Fitting an antibody to a charged helical surface

Charged protein surfaces pose an awkward problem for an antibody. Their side chains are comfortable in water, so a binder has to repay whatever solvation it takes away. The site here, on a DUF4125 family protein from Chloroflexota, was mostly helical, with acidic and basic residues interspersed among a few hydrophobic ones.

The target sequence: MVEQKMDKEATLKRIVEIELHMFERVKASQPSLCQERPEAFKTMRTMTHSALSAETLASYLDDLYRAMSEGKNLLTLKYARMEGKLVALKDNPLIEELVKTEQRWMAELAEKYPHVIKGGPGFAPYLSAELETYSDKTLDLYFRDVSNAEKEGRNLAEERYQFLFQKIGYGTLAEAEEKASKSKDGGV

The starting antibody Fv: VH: EVQLEESGPELVRPGTSVKISCKASGYNFSRYFMGWVKQRPGHGFEWIGDILVHTGDTTNNEKFRGKAILTADTSSSTAYMQLSSLTSEDSAVYFCARGEGKTSSYVYWGQGTSVTVSS VL: DIVLTQAAFSNPVTLGASASISCRSSKSLLNSYGNNRLYWYLQKPGQSPQLLIYQGSNRASGAPDRFSGSGSGTDFTLRISRVEAEDVGVYYCAQSLNGLLTFGGGTKLEIK

Structure prediction before any mutation:
């Protein structure tokens, strides 16, 4: 059995494959544009998870496997929660703490790169709903990742967006910001 | 009002162990790191390490590996540091301090615990 | 492995004058996020340390406005305008670049 040496990249790919499978089965009154563009979904989910430690990702992968074995679709639950169709999925005080830190990081990032990073009211409800689908073990590990990043002076939101911009060919966040400030092609 | 109350002075023999407590009040104990710092007379400060009290995860200065063990009890809002195999070089004042996530600094400090190792 | 170097004593100052205390780091403390991971603490006689400046130049909420921090990378300065008798103590710089802290040796403020 492979323990600590599971490749973070391989774990991340597996997560995103399972999430895409769940996402394609989310029932809505009309299809979303994201459900019609699976590569965009995979890119955004890869970015979302890119800054987490391998240990946190391994725990989240276990959460996904458990959900599948129980016939649960975590993305359906998340979107139903965001739409106000369900009460809170769990009562874990870490969720509020994590959302506060991630919101601060997003605000700092939007201040530093105002033409490519736009803040908005949708970030906190989205993240809160997502964290409510995580096991308590995964929330503990995520809290550890966030707390260590703060102690090291890192900003995980910046790391996620740098990963995204590099992956889509825009180079660094600073380069993308400079281009956007000249052309007014604001990114988000 | 954030307060960190450390246990009282310790007079101990070489080769023994001592456990210092740091009881926190006035804030959510689980949200923060608790750091530990050594100050010897005529010396400056040496950082021993810290603990993320919710998870029990520690980061230790390599110099103190095997010397200091950091633990926490969230039910009593108390952090602990155990020093082992004591020598005269361990005679010092030991501070606990709350790690501030946003600023990555120590704003709130205990009053210090004096440890004296004598034969 | 980061070493912070401070002189053991400040230049003596009269009450009401300004003082400057320097800290030199063996490595740049400016991280890739543009944050200088340098801190200033004061330990008054018989007291626990008190944070004055965080991240190079930001004044801590309990610190009087006569304290200011400046510098970047490897060279940092704490400036005290209008020195008061209560400012007597030892001033330590500290760094947390990779989440591992080290402290300078401390600089004792001397008043004429």
């Amino acid at each position: 059995m492979v323990e600590q040496k599971m490749d973070k990249e391989a774990t991340l790919k597996r997560i995103v494959e399972i999430e895409l499978h769940m996402f394609e089965r989310v029932k809505a009154s009309q299809p979303s544009l994201c459900q019609e563009r699976p590569e965009a979904f995979k890119t955004m989910r890869t970015m979302t998870h890119s800054a987490l430690s391998a240990e946190t990702l391994a725990s989240y992968l276990d959460d996904l496997y458990r959900a599948m074995s129980e016939g649960k679709n975590l993305l359906t639950l998340k979107y139903a929660r965001m739409e106000g169709k369900l009460v809170a999925l769990k009562d874990n005080p870490l969720i509020e703490e994590l959302v506060k830190t991630e919101q601060r990081w997003m605000a700092e990032l939007a201040e530093k790169y105002p033409h490519v990073i736009k803040g908005g009211p949708g970030f906190a409800p989205y993240l809160s709903a997502e964290l409510e689908t995580y096991s308590d073990k995964t929330l503990d590990l995520y809290f550890r990742d966030v707390s260590n990043a703060e102690k090291e002076g890192r900003n995980l939101a910046e790391e996620r967006y740098q990963f995204l911009f590099q992956k889509i060919g825009y180079g660094t966040l600073a380069e993308a910001e400079e281009k956007a400030s000249k052309s007014k092609d604001g990114g988000v | 009002e954030v307060q960190l109350e450390e246990s009282g002075p310790e007079l101990v023999r070489p080769g023994t162990s001592v456990k210092i407590s740091c009881k926190a009040s006035g804030y959510n104990f689980s949200r923060y790191f608790m750091g530990w710092v050594k100050q010897r007379p005529g010396h400056g400060f040496e950082w021993i390490g810290d603990i993320l009290v919710h998870t029990g995860d520690t980061t230790n200065n390599e110099k103190f590996r095997g010397k200091a063990i950091l633990t926490a009890d969230t039910s009593s809002s108390t952090a602990y540091m155990q020093l082992s195999s004591l020598t005269s070089e361990d005679s010092a004042v030991y501070f606990c301090a709350r790690g501030e996530g946003k600023t990555s600094s120590y704003v709130y400090w205990g009053q210090g615990t004096s440890v004296t190792v004598s034969s | 492995d980061i070493v912070l170097t401070q002189a053991a004593f400040s230049n003596p100052v009269t009450l009401g004058a300004s003082a400057s205390i320097s800290c030199r780091s063996s490595k740049s403390l400016l991280n890739s996020y543009g944050n200088n991971r340098l801190y200033w603490y004061l330990q008054k006689p018989g007291q626990s340390p008190q944070l004055l400046i965080y991240q190079g130049s930001n004044r801590a909420s309990g610190a009087p406005d006569r304290f200011s921090g400046s510098g970047s990378g490897t060279d940092f300065t704490l400036r005290i305008s209008r020195v008061e008798a209560e400012d007597v103590g030892v001033y330590y710089c500290a760094q947390s670049l990779n989440g591992l802290l080290t402290f300078g040796g401390g600089t004792k403020l001397e008043i004429k």

All structures and binding changes here were computed by a model, and none was measured. Numbering runs sequentially along each chain. Antibody residues are marked VH or VL, and unmarked residues belong to the target. Each variant was built on the parent, the best design up to that point.

VH R31F replaced a CDR-H1 arginine that rested against Glu97. The model predicted a stronger interface, and the variant became the parent. The phenylalanine kept that contact and also reached Pro93 and Leu94, whose nonpolar surfaces probably suited an aromatic ring better than a charged group.

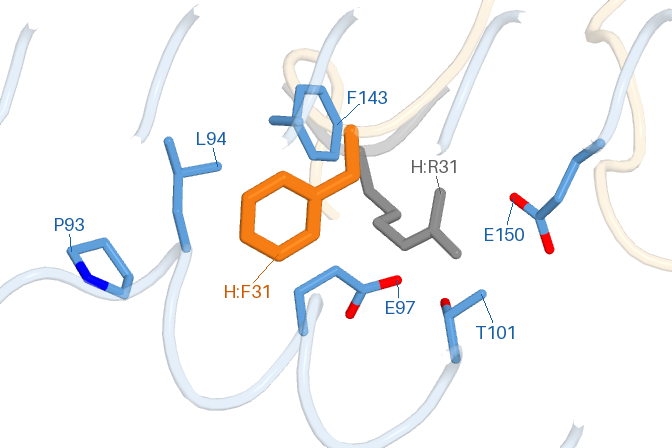
VH R31F (old side chain gray, new one orange) near target residues Pro93, Leu94 and Glu97 (blue). Here and below, any dashes link polar atoms that lie close in one sampled model; the text goes by what most predictions agree on, which may be fewer bonds.

VH D57R reversed the charge of a CDR-H2 aspartate that formed a salt bridge with Arg144. Predicted binding was far weaker than in the parent. The new arginine only grazed Arg144, and an attraction had presumably given way to repulsion.

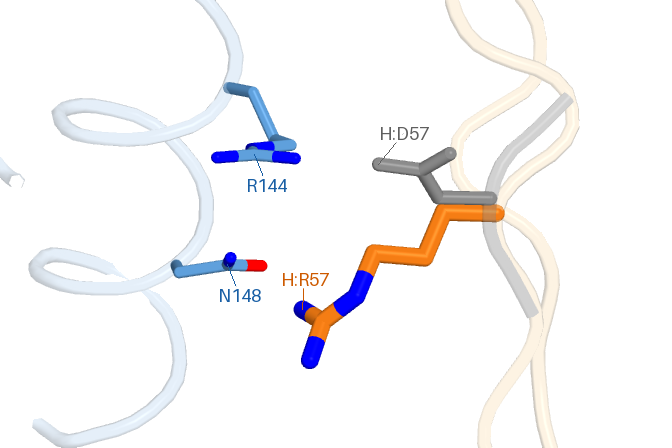
VH D57R with Arg144 and Asn148.

VH S30M, F31Y, F33E and G101V came together. VH Phe31 had covered Pro93, Leu94 and Glu97, and VH Phe33 had lain against Ser147 and Lys151, while the serine and glycine skimmed Phe143 and Glu150, respectively. With these in place, the antibody was expected to bind much more loosely. It shifted to a different pose, with VH Tyr31 on Tyr65 and VH Glu33 paired with Arg14. Altering both aromatic contacts may have undermined the original pose, though no single substitution could be blamed.

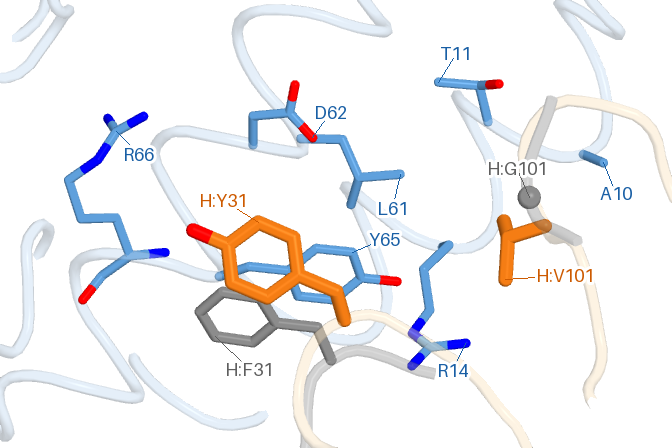
VH F31Y and G101V near Arg14 and Tyr65, with the old binder laid onto the new pose.

VH S104R changed a CDR-H3 serine that hydrogen-bonded to the backbone of Glu150. It hurt predicted binding badly. The arginine lay against Lys151 and bonded to that residue's backbone instead, which was apparently a poor substitute for the short serine's bond.

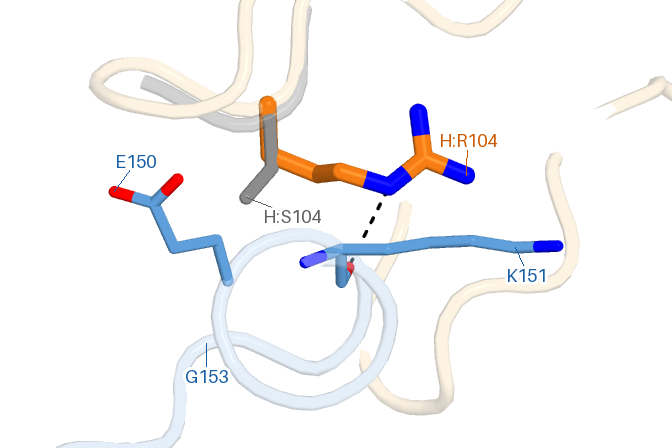
VH S104R with Glu150, Lys151 and Gly153.

The next variant combined VH S30R, F33M and D50G with VL R37K. VH Ser30 had brushed Phe143, and the other three all met Lys151: VH Phe33 by packing, VH Asp50 through a salt bridge and VL Arg37 at its backbone. The model indicated a much weaker interface and could not place the antibody reliably. Disturbing so many partners of one lysine was a plausible cause, but there were no trustworthy contacts to check.

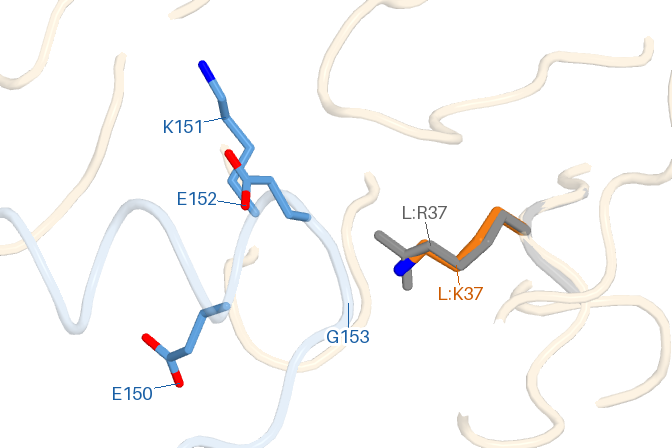
VL R37K near Lys151 and Glu152, with the variant laid onto the earlier design's pose.

VH G99L added a side chain to a CDR-H3 position that had no consistent contact with the target. Modelled binding was stronger, and this became the new parent. The leucine packed against Lys151, probably taking advantage of the hydrocarbon stretch in a lysine side chain. VL Arg37 also gained a bond to the Glu152 backbone, although VH Asp50 stopped packing on Lys151 and VL Asn31 lost its bond to the Gly153 backbone.

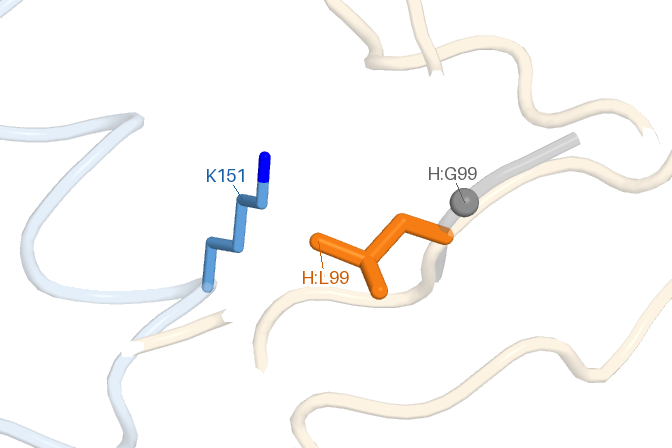
VH G99L with Lys151.

VH F31Y, L52Q, D57R and G101P were tried as a group. VH Phe31 now touched Phe143 as well as Pro93, Leu94 and Glu97, and VH Leu52 spanned Phe143, Arg144 and Ser147. The aspartate paired with Arg144, and the glycine grazed Arg104 and Glu150. The predicted grip became far looser. The tyrosine lost Pro93 and Leu94, the glutamine kept only Arg144, and the proline met Glu150. VH Arg57 sat close to the like charge of Arg144, and since D57R had been costly alone, it may have accounted for much of the decline.

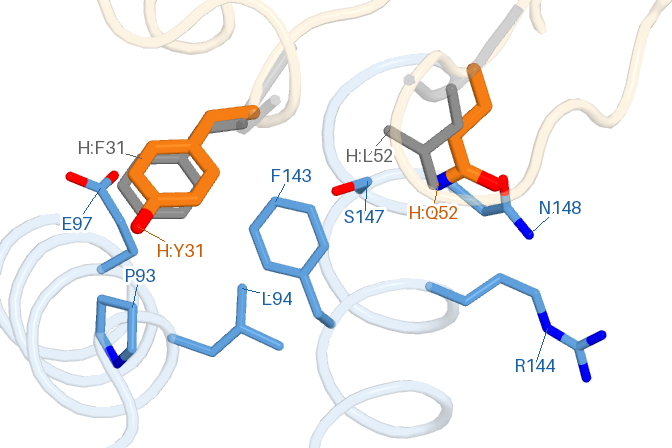
VH F31Y and L52Q with Pro93, Leu94, Glu97, Phe143, Arg144 and Ser147.

VH H54R replaced a CDR-H2 histidine that packed against Leu94 and Phe143 and hydrogen-bonded to Asp140. It neither clearly helped nor hurt computed binding, so the parent stayed. The arginine preserved the packing and made a salt bridge with Asp140. Either side chain seemed able to do both jobs.

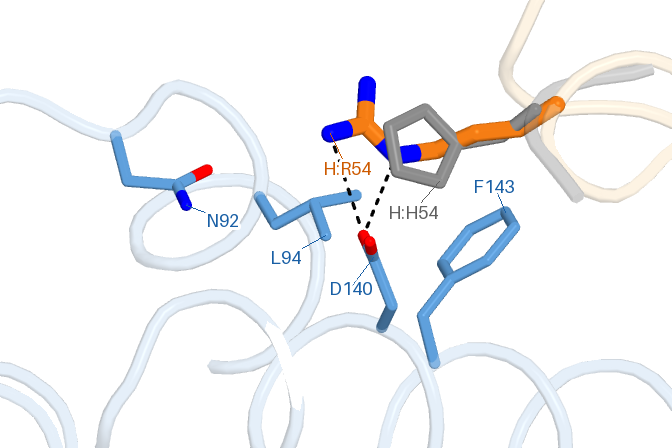
VH H54R with Leu94, Asp140 and Phe143.

VH S104T added a methyl group to the serine bonded to the Glu150 backbone. According to the model, this weakened the interface. The threonine touched Gly153 but lacked the hydrogen bond, and VL Tyr33 lost contact with Arg154. Keeping a hydroxyl was not enough, perhaps because the branch prevented it from lining up.

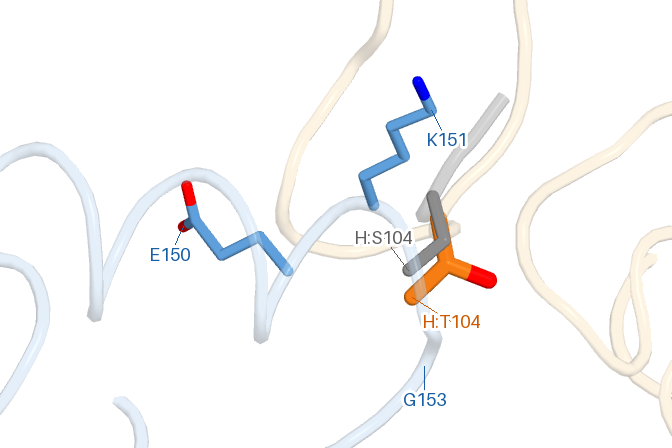
VH S104T with Glu150, Lys151 and Gly153.

Another variant joined VH Y32F, G101A and S104V with VL R37S. VH Tyr32 had lightly touched Glu97, and VH Gly101 had skimmed Arg104 and Glu150. VH Ser104 bonded to the backbone of Glu150, and VL Arg37 to that of Lys151 and Glu152. Predicted binding fell far below the parent's. The valine packed on Lys151 and Gly153 and the alanine stayed marginal, while the new phenylalanine and serine made no lasting contact. VH Lys102 also left Arg104. The lost backbone bonds were likely contributors, despite new hydrogen bonds elsewhere.

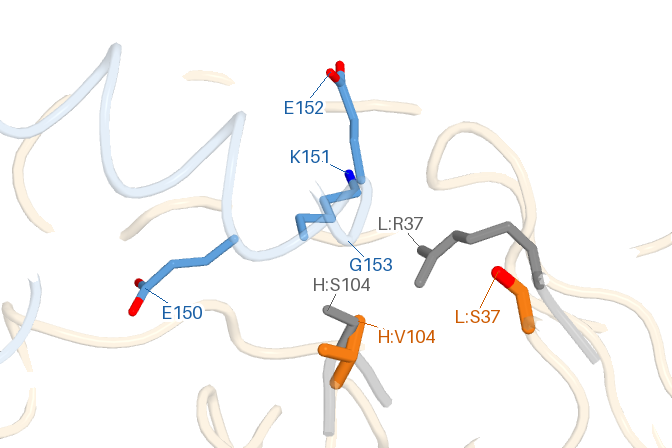
VH S104V and VL R37S with Glu150, Lys151, Glu152 and Gly153.

VH F33L exchanged the ring lying across Ser147, Asn148 and Lys151 for a smaller hydrophobic group. The resulting antibody was expected to bind more loosely. Leucine reached only Lys151, suggesting that the breadth of the ring mattered as well as its nonpolar character.

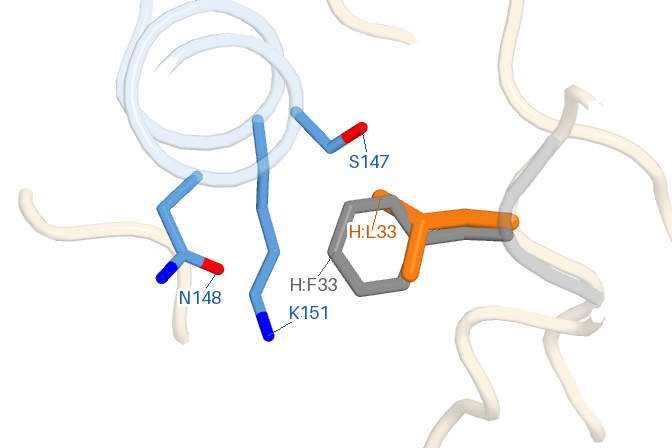
VH F33L with Ser147, Asn148 and Lys151.

VH H54R then reappeared alongside VH T55N, VL Y33F and VL G99R. The histidine had contacted Leu94, Phe143 and Asp140, and the threonine had grazed Asp140 and Arg144. VL Tyr33, in CDR-L1, packed on Arg154 and Glu159, hydrogen-bonded to Glu159 and used its backbone to bond to Lys112. VL Gly99, in CDR-L3, scarcely reached Lys151 and Glu152. The set helped predicted binding, and all four substitutions passed into the new parent.

VL Arg99 formed a salt bridge with Glu152, and VH Arg54 formed one with Asp140. VL Phe33 kept the Lys112 bond and lay across Glu158, Glu159 and Gln162, while VH Asn55 only brushed Arg144. H54R had made little difference alone, so the gain probably involved the others, though none was isolated. VH Asp57 lost its salt bridge here, hinting that D57R had suffered more from repulsion than from the missing pair.

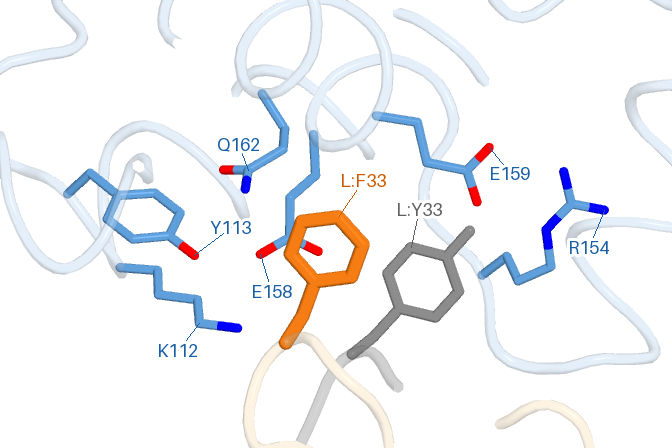
VL Y33F with Lys112, Arg154, Glu158, Glu159 and Gln162.

VH N55R lengthened the CDR-H2 residue that brushed Arg144. The modelled interface weakened. The arginine gained a salt bridge with Asp140 and packed on Phe143 and Arg144, but it also brought positive charge close to Arg144, which may have outweighed the added contacts.

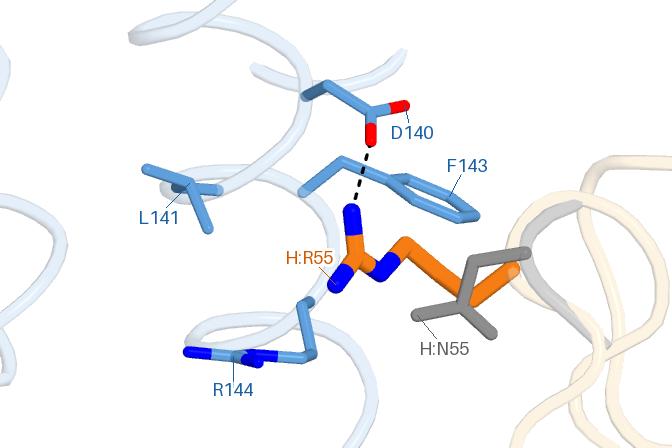
VH N55R with Asp140, Phe143 and Arg144.

VL F33H changed the ring that covered Glu158, Glu159 and Gln162 and bonded through its backbone to Lys112. Predicted binding was about as strong as before, and the parent was retained. Histidine kept the Lys112 bond and both glutamate contacts, traded Gln162 for Arg154 and Asn155, and bonded to the Asn155 backbone. This position appeared to accept either a polar or a nonpolar ring.

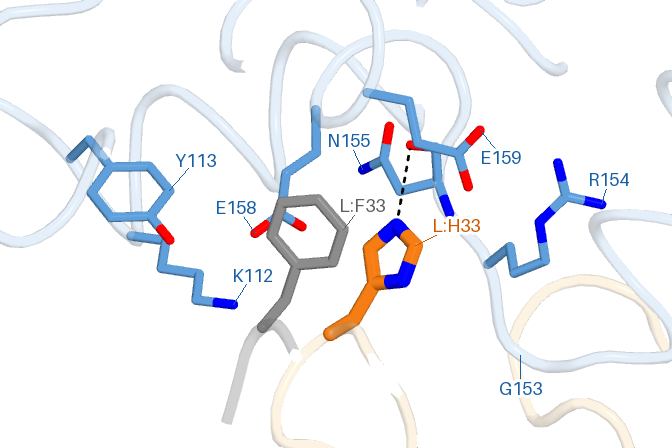
VL F33H with Lys112, Arg154, Asn155, Glu158 and Glu159.

VH G101F put a large ring where the CDR-H3 glycine had skimmed Arg104 and Glu150. With it, the antibody was predicted to bind far more loosely. The ring packed on Ser147 and Glu150, but VH Lys102 lost Arg104 and VL Phe33 lost Gln162. The loop may have needed glycine's small size or flexibility.

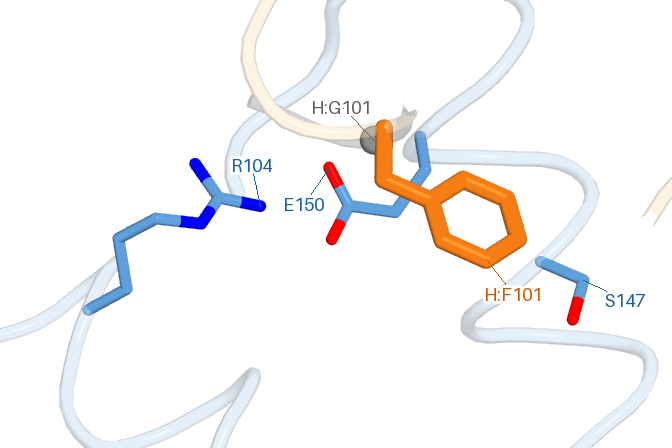
VH G101F with Arg104, Ser147 and Glu150.

The best design overall carried VH R31F, H54R, T55N and G99L with VL Y33F and G99R. Its interface was modelled with confidence, and its predicted binding was far better than that of the starting antibody.

Its sequence: VH: EVQLEESGPELVRPGTSVKISCKASGYNFSFYFMGWVKQRPGHGFEWIGDILVRNGDTTNNEKFRGKAILTADTSSSTAYMQLSSLTSEDSAVYFCARLEGKTSSYVYWGQGTSVTVSS VL: DIVLTQAAFSNPVTLGASASISCRSSKSLLNSFGNNRLYWYLQKPGQSPQLLIYQGSNRASGAPDRFSGSGSGTDFTLRISRVEAEDVGVYYCAQSLNRLLTFGGGTKLEIK

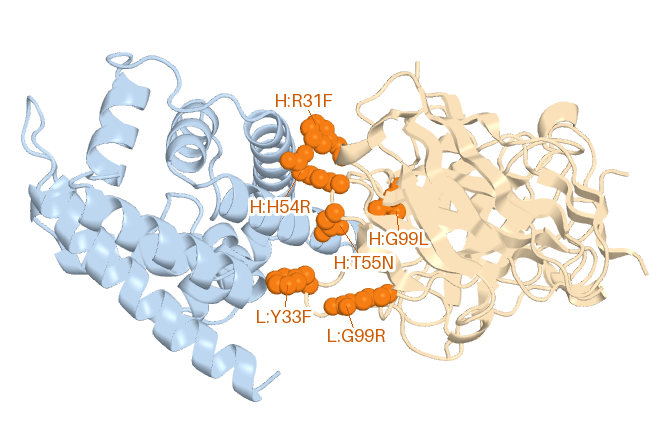
The whole final complex, with the target pale blue, the antibody pale orange and side chains that differ from the start shown as orange spheres.

For this target, the predictions favored nonpolar packing combined with carefully placed polar groups. Phenylalanine at VH 31 covered the patch around Pro93, Leu94 and Phe143, with VH Leu52 also on Phe143. Lys151 was surrounded by a broad ring at VH 33, leucine at VH 99, a salt bridge from VH Asp50 and a hydrogen bond from VH Thr59. The nearby backbone was held by serine at VH 104 and arginine at VL 37. Arginine at VL 99 paired with Glu152, although it was only tested in combination. There was more latitude at VH 54, for histidine or arginine, and at VL 33, for phenylalanine or histidine.

The predictions argued against positive charge beside Arg144 at VH 55 or 57, a smaller side chain at VH 33, and anything larger than serine at VH 104. Glycine looked safest at VH 101, where every variant carrying a replacement fared much worse, though only phenylalanine was tested alone.